# Replacements in an antibody Fv against a heavy-metal-associated domain

The target is a heavy-metal-associated domain-containing protein from Actinomycetes.

Target sequence: MSADYSVSGLTCGSCAGRVSSAIGALDGVNDVQIALVPGGTSTVSVTSSQPISQASVRDAVEKAGYQLTTA

Starting Fv, with heavy (HC) and light (LC) chains each numbered sequentially: VH: EVQLEESGPELVRPGTSVKISCKASGYTFTGDILGWVKQRPGHGFEWIGDIVLKNGNTTNNEKFRGKAILTADTSSSTAYMQLSSLTSEDSAVYFCARWSGTPESLGYWGQGTSVTVSS VL: DIVLTQAAFSNPVTLGASASISCRSSKSLLDSNGYTFLYWYLQKPGQSPQLLIYQASNRYSGAPDRFSGSGSGTDFTLRISRVEAEDVGVYYCAQALDDPPTFGGGTKLEIK

Co-folded model of the target and the binder:
Amino acid sequence: MSADYSVSGLTCGSCAGRVSSAIGALDGVNDVQIALVPGGTSTVSVTSSQPISQASVRDAVEKAGYQLTTA
Amino acid sequence: EVQLEESGPELVRPGTSVKISCKASGYTFTGDILGWVKQRPGHGFEWIGDIVLKNGNTTNNEKFRGKAILTADTSSSTAYMQLSSLTSEDSAVYFCARWSGTPESLGYWGQGTSVTVSS
Amino acid sequence: DIVLTQAAFSNPVTLGASASISCRSSKSLLDSNGYTFLYWYLQKPGQSPQLLIYQASNRYSGAPDRFSGSGSGTDFTLRISRVEAEDVGVYYCAQALDDPPTFGGGTKLEIK
């Protein structure tokens, strides 16, 4: 299963790596890819073995210090 | 405008602890990440770690595990770093810096806190 | 950890001349999205570092326009046109590609 999310506040590779790790730690997540746009809205693509709720992704992103935005 | 104001200089004895602070103003404190950096003469800069001010989550350099503990107080817009078991190797200037927000991350640094460990 | 290497001193320059400061990274700082996470700072005596260049070549809005950055991958150069007395200090490169973020050892600008 694949889903895309919008994240604001990513400024660098280390920031993107932290978000990728936080989402990757959620149960069922197999892969996380980030199309980084420093200082803007980055796209996070999540591949999972089961549906992952937007609330779980939001919690992971916000705990890492960034913001999940809505399209 | 972002401003980071650090606590004043510390003169302390070996084996004790010290807690220094970084007060943020000029932006939304709870949505930001503040980092701490050590500078010793002749040793350049070393990143210690950073803290998400809203929730207290930290990212820490393994090199400083057991030495530095990062905390934050959302109500006062203040981040803290506690250094423990002080030795002469801990004598340095400690900077806080804004780690997130803009493409210019690490563009906003506090004025630095000098910590001197002497017997 | 990514190691950033700088010479401790620049070649001495006269006021008004150009200066160049080099930084070499142990790993490419280019990410998969085409951004290069290399930063340049100036620390004047007794002051905190001030940002000059972000993402290898973008000048920070608070930095004088005589500062420019170039390079890609592992080799980077900060260029200062028309060096002024106020430019004296130590220049650091830093990377934010990977954790932990790391800094070069600094290059002291010498004016002859």

Every structure and outcome here is a computed prediction, and none rests on a binding measurement.

## 1. LC F37→R and L97→R

LC F37 rests against target C12, G13, L36 and P38, while LC L97 shares a backbone hydrogen bond with target S14. What happens if both become arginine?

This candidate scores far below the starting design, which remains the current lead. The complex cannot be modelled reliably. A charge may fit poorly into the largely nonpolar patch around LC 37, though either replacement could be responsible.

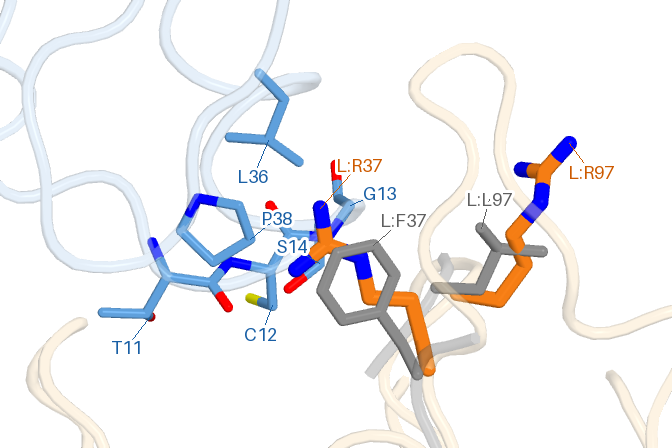
LC F37→R and L97→R laid onto the earlier pose, with old side chains gray, new ones orange, and target residues, including C12, S14 and L36, blue. These views use one predicted model apiece and draw its polar contacts as dashes; some don't hold up in repeat predictions, and the text doesn't count them.

## 2. HC G31→D and N57→D, LC L97→N

HC G31 grazes target G65, HC N57 hydrogen-bonds to the backbone of target K63, and the LC L97 backbone bonds to target S14. How do two aspartates and an asparagine fare?

Together they are predicted to be harmful and are dropped. No dependable pose emerges, leaving the cause unresolved.

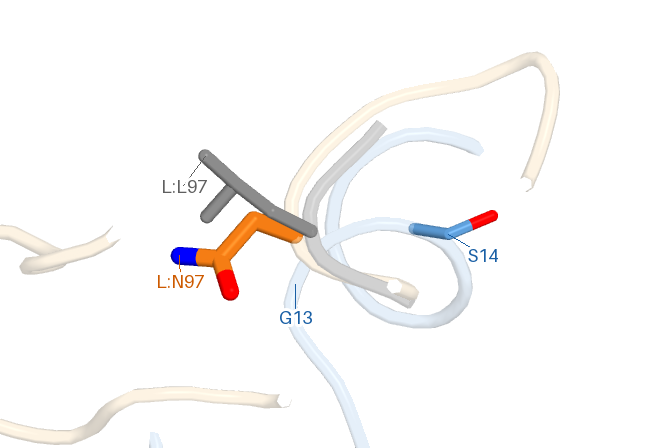
LC L97→N beside target G13 and S14.

## 3. HC T59→D, LC F37→W

HC T59 lies against target R18, and LC F37 covers the patch around target C12 and L36. What comes of an acid near the arginine and a larger ring on the patch?

The pair is expected to reduce affinity sharply, so the current lead stands. The new contacts are uncertain. Tryptophan may be too bulky, or the aspartate may repel HC D50 and LC D99, which already pair with target R18.

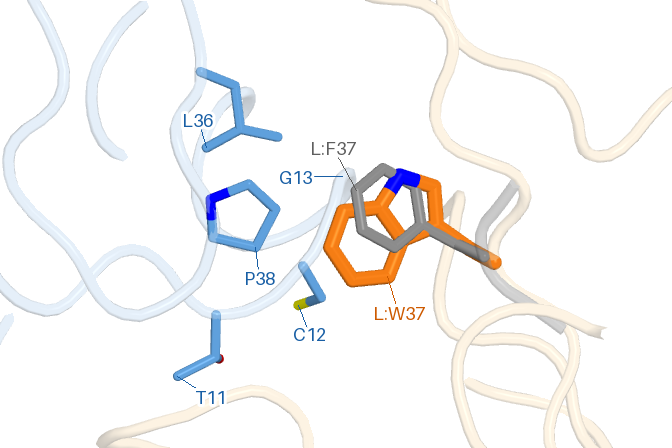
LC F37→W among target C12, G13, L36 and P38.

## 4. HC W99→D

In CDR-H3, HC W99 leans on target R18. What follows when this large ring gives way to a small acid?

The candidate scores above the starting design and becomes the current lead. HC D99 hydrogen-bonds to target T11. Elsewhere, HC N57 settles against target K63, and LC N33 loses its bond to the target L36 backbone. This lone replacement earns the credit, probably because a compact hydrogen-bond acceptor suits the polar threonine better than an indole does.

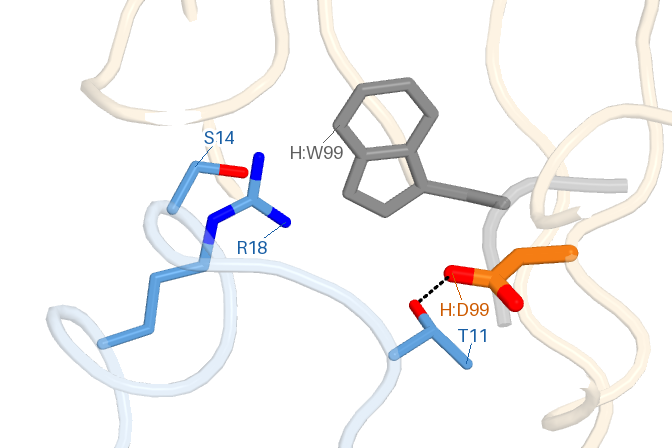
HC W99→D with target T11, S14 and R18.

## 5. LC D31→R, Y39→D and L97→G

LC D31 brushes target L36, LC Y39 just reaches target T11 and C12, and LC L97 holds target S14 backbone to backbone. How much do their side chains matter?

Replacing all three is predicted to be very harmful, and none of the replacements is kept. Without a credible pose, the reason is conjecture: glycine may loosen CDR-L3, or losing the tyrosine may leave a cavity.

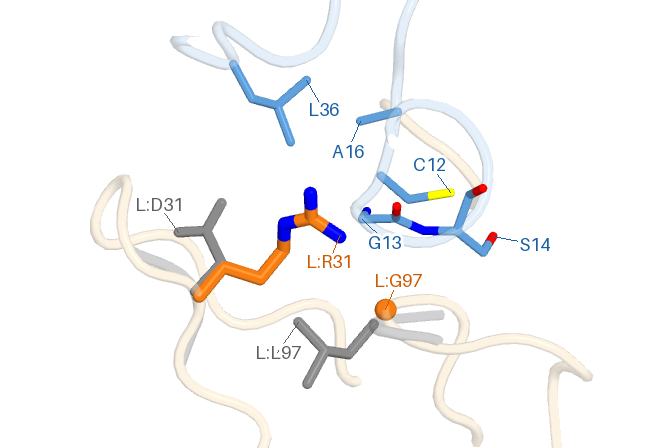
LC D31→R and L97→G laid onto the earlier pose, near target G13, S14 and L36.

## 6. HC G101→R, LC F37→I and D99→E

HC G101 skims target G9, T11 and G39, LC F37 spans target C12, G13, L36 and P38, and LC D99 forms a salt bridge with target R18. What do arginine, isoleucine and glutamate do in their places?

They score far below the current lead and are discarded. The binding geometry is too uncertain to assign blame, although isoleucine, while still hydrophobic, lacks the broad face of phenylalanine.

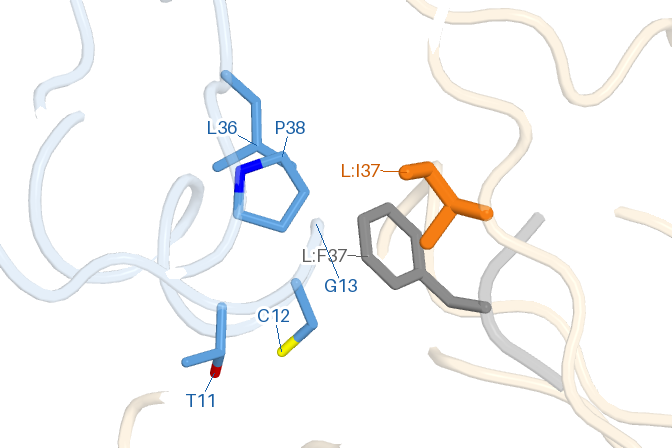
LC F37→I facing target C12, G13, L36 and P38.

## 7. LC N33→Y and A96→L

LC N33 touches target A35 and L36. LC A96 meets target C12 and makes backbone hydrogen bonds with target G13 and S14. What does enlarging both do?

The pair is predicted to be harmless but scores about level with the current lead, which stays. LC Y33 contacts target I34 and A35, and LC L96 keeps alanine's interactions. Target T11 gains packing from HC D99 and a hydrogen bond from HC S105, with no evident net benefit.

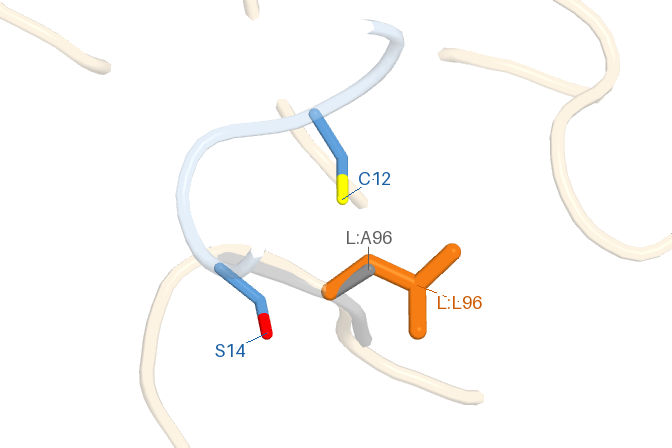
LC A96→L next to target C12 and S14.

## 8. LC A96→L, L97→S and D98→E

In CDR-L3, LC A96 and L97 hold the target's C12–S14 stretch mainly through backbone bonds, and LC D98 grazes target S14. What if all three change together?

The set is expected to enhance affinity and joins HC D99 in the current lead. All three positions keep their contacts, while HC D99 and S105 again add interactions with target T11. Candidate 7 gained those without improving, so the contacts do not explain the difference, and no single replacement can be credited.

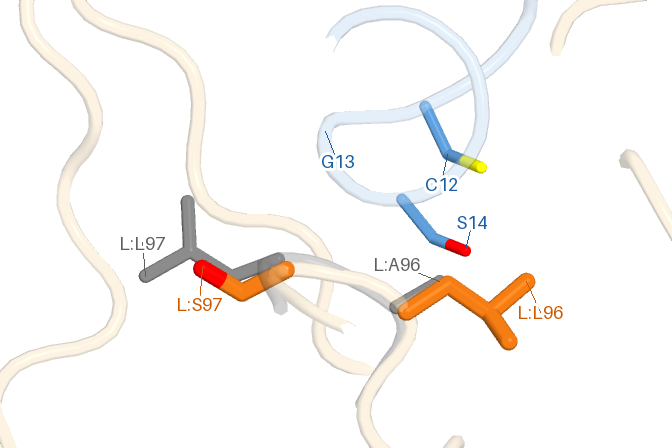
LC A96→L and L97→S along target C12, G13 and S14.

## 9. LC Y39→T

LC Y39 makes only glancing contact with target T11 and C12. Can a smaller hydroxyl-bearing residue stand in?

Threonine scores below the current lead, so tyrosine stays. LC T39 has no lasting contact with the target. The ring may fill useful space or brace neighbouring loops, despite its light touch.

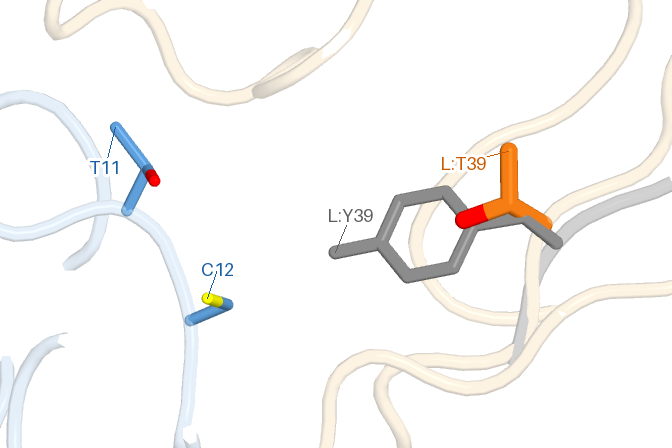
LC Y39→T near target T11 and C12.

## 10. LC D99→Q

LC D99 hydrogen-bonds to target S14 and pairs with the charge of target R18. How does a neutral amide compare?

Glutamine is expected to reduce affinity and is not adopted. It touches and still bonds to target S14, but the salt bridge disappears, as does the contact between HC T59 and target R18. The negative charge is the likely missing ingredient.

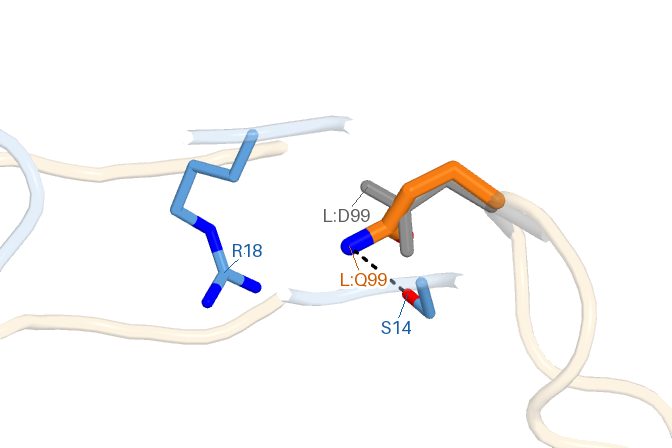
LC D99→Q with target S14 and R18.

## 11. LC F37→I

The LC F37 ring lies across target C12, G13, L36 and P38. What does isoleucine do when it is the only replacement?

It is predicted to be very harmful, and phenylalanine is retained. LC I37 reaches only target C12. Although LC Q55 picks up target P38, LC N33 loses its packing against target L36, and hydrogen bonds vanish from LC S97 to target S14 and from HC N55 to target E62. The flat ring seems to seat the target for both chains.

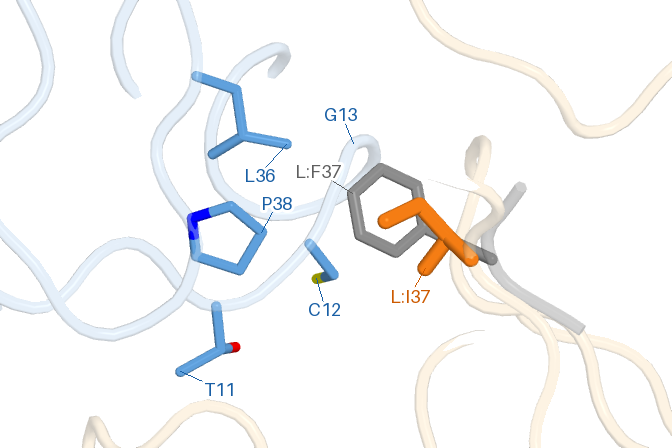
LC F37→I amid target T11, C12, G13, L36 and P38.

## 12. HC P103→H, LC N33→D and E98→A

HC P103 sits against target G39, and LC E98 brushes target S14. LC N33 contacts target A35 and L36 and, in the current lead, bonds to the backbones of target I34 and L36. Where does replacing all three leave the design?

It scores below the current lead and is set aside. HC H103 only grazes target T11 and P38, LC D33 loses the bond to target I34, and LC A98 remains marginal. HC T102 now touches and bonds to target G39, but HC D99 loses its packing with target T11. Aspartate's inability to donate a side-chain hydrogen bond may contribute, as may the loss of proline's rigidity.

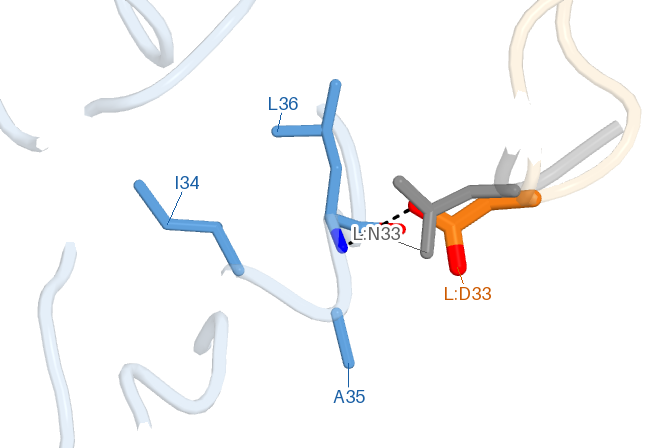
LC N33→D beside target I34, A35 and L36.

## 13. HC P103→K, LC F37→Y

HC P103 meets target G39, next to the target P38 that LC F37 touches. What is the effect of a lysine and an added ring hydroxyl?

This combination is expected to reduce affinity and is not carried forward. LC Y37 keeps target C12, G13 and L36 but loses target P38, which HC K103 now contacts. Packing also lapses between HC D99 and target T11, and between LC N33 and target L36. The hydroxyl may disturb a close fit, or lysine may reshape CDR-H3.

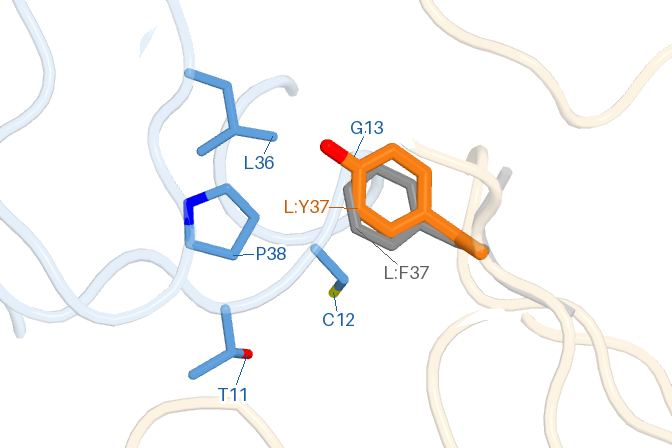
LC F37→Y with target C12, G13, L36 and P38.

## 14. HC N55→S and G101→Y, LC Y35→H

HC N55 bonds to the backbones of target E62 and K63, HC G101 skims target G9, T11 and G39, and LC Y35 rests on target P38. What happens when the glycine grows and the other two shrink?

The candidate scores far below the current lead and is dropped. No trustworthy pose is found. Both candidates that enlarge HC G101 fare badly, hinting at limited room, but neither isolates that replacement.

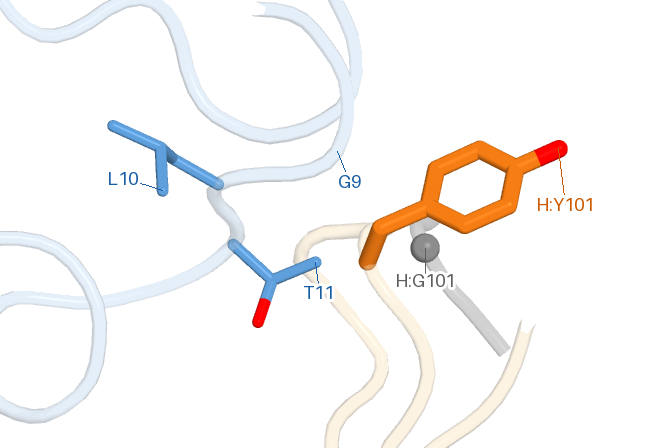
HC G101→Y laid onto the earlier pose, near target G9, L10 and T11.

## 15. HC I33→L, LC N33→G and E98→L

HC I33 abuts target Y66, LC N33 grips the target's I34–L36 stretch, and LC E98 lightly touches target S14. How do two leucines and a glycine perform?

A large reduction in affinity is expected, so the current lead holds. The leucines preserve the old contacts, whereas LC G33 makes no persistent contact. That lost grip is the most visible explanation, though the leucines may contribute.

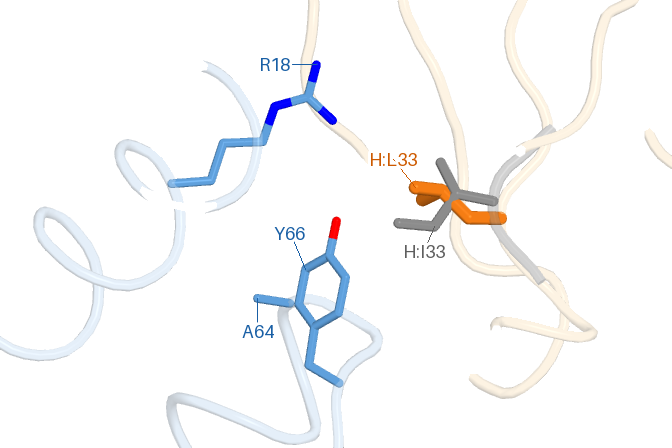
HC I33→L with target R18, A64 and Y66.

## 16. LC D99→I

LC D99 makes a hydrogen bond to target S14 and a salt bridge to target R18. Can a hydrophobic side chain serve here?

Isoleucine is predicted to be harmful, and aspartate stays. LC I99 touches both residues but makes neither polar interaction, and HC T59 again parts from target R18. As with glutamine, contact alone apparently cannot replace the charge pair.

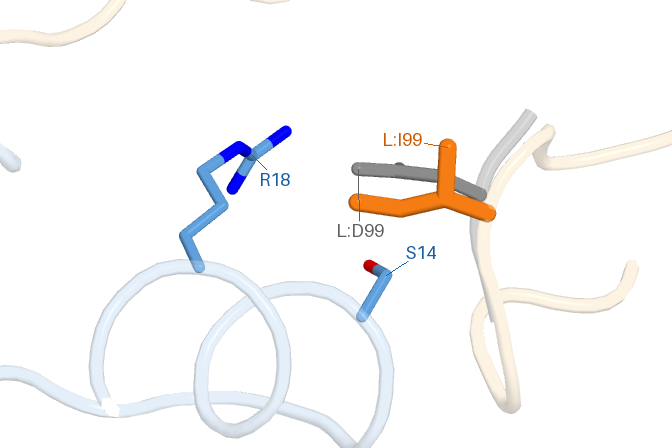
LC D99→I near target S14 and R18.

## 17. HC T59→W, LC N33→Y

HC T59 lies against target R18, while LC N33 touches target A35 and L36 and bonds to the nearby backbone. What do aromatic rings bring to these sites?

The pair is predicted to be helpful and enters the current lead. HC W59 rests on target R18. LC Y33 trades the hydrogen bonds for contact with target G13, A16, I34 and L36, and HC N55 loses its bond to target K63. A cation–π interaction with the arginine or wider coverage by tyrosine could explain the gain. Neither replacement is isolated, and candidate 7 carried LC Y33 without improving.

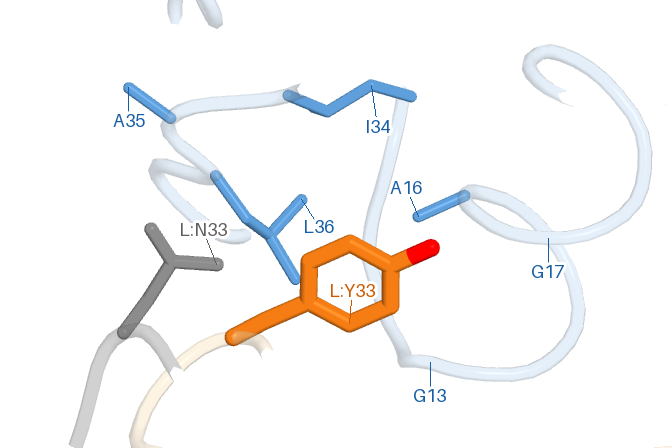
LC N33→Y among target G13, A16, I34 and L36.

## What the target wants

Candidate 17 is the best design overall and scores far above the start, with moderate confidence in its predicted interface. It carries HC T59→W and W99→D, plus LC N33→Y, A96→L, L97→S and D98→E.

Final sequence: VH: EVQLEESGPELVRPGTSVKISCKASGYTFTGDILGWVKQRPGHGFEWIGDIVLKNGNTWNNEKFRGKAILTADTSSSTAYMQLSSLTSEDSAVYFCARDSGTPESLGYWGQGTSVTVSS VL: DIVLTQAAFSNPVTLGASASISCRSSKSLLDSYGYTFLYWYLQKPGQSPQLLIYQASNRYSGAPDRFSGSGSGTDFTLRISRVEAEDVGVYYCAQLSEDPPTFGGGTKLEIK

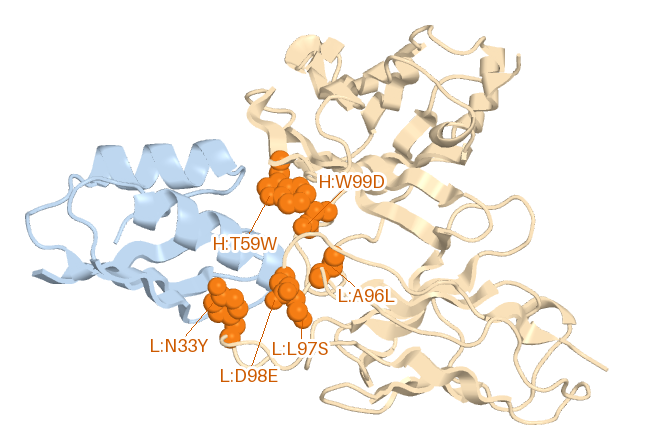
The final complex, with the target pale blue, the binder pale orange, and side chains that differ from the start as orange spheres.

The predictions favor aromatic coverage of target C12, G13, L36 and P38, centred on phenylalanine at LC 37 and flanked by tyrosines at LC 33 and 35. LC L96 and S97 hold target G13 and S14 through backbone bonds, so side chains there probably need to preserve the loop's shape.

Around target R18, they favor aspartate at LC 99, accompanied by HC W59 and the unvaried salt bridge from HC D50. Target T11 suits aspartate at HC 99, supported by HC S105. Hydrophobic HC I33 and V52 cover target G65 and Y66, while the amides of HC N55 and N57 bond to the backbone of target E62 and K63.

Single replacements argue against isoleucine at LC 37, a neutral residue at LC 99, and shrinking LC Y39 to threonine. Less certainly, because the evidence comes from combined replacements, the predictions also disfavor other substitutes for LC F37, glycine at LC 33, bulk at HC 101, and losing the proline at HC 103.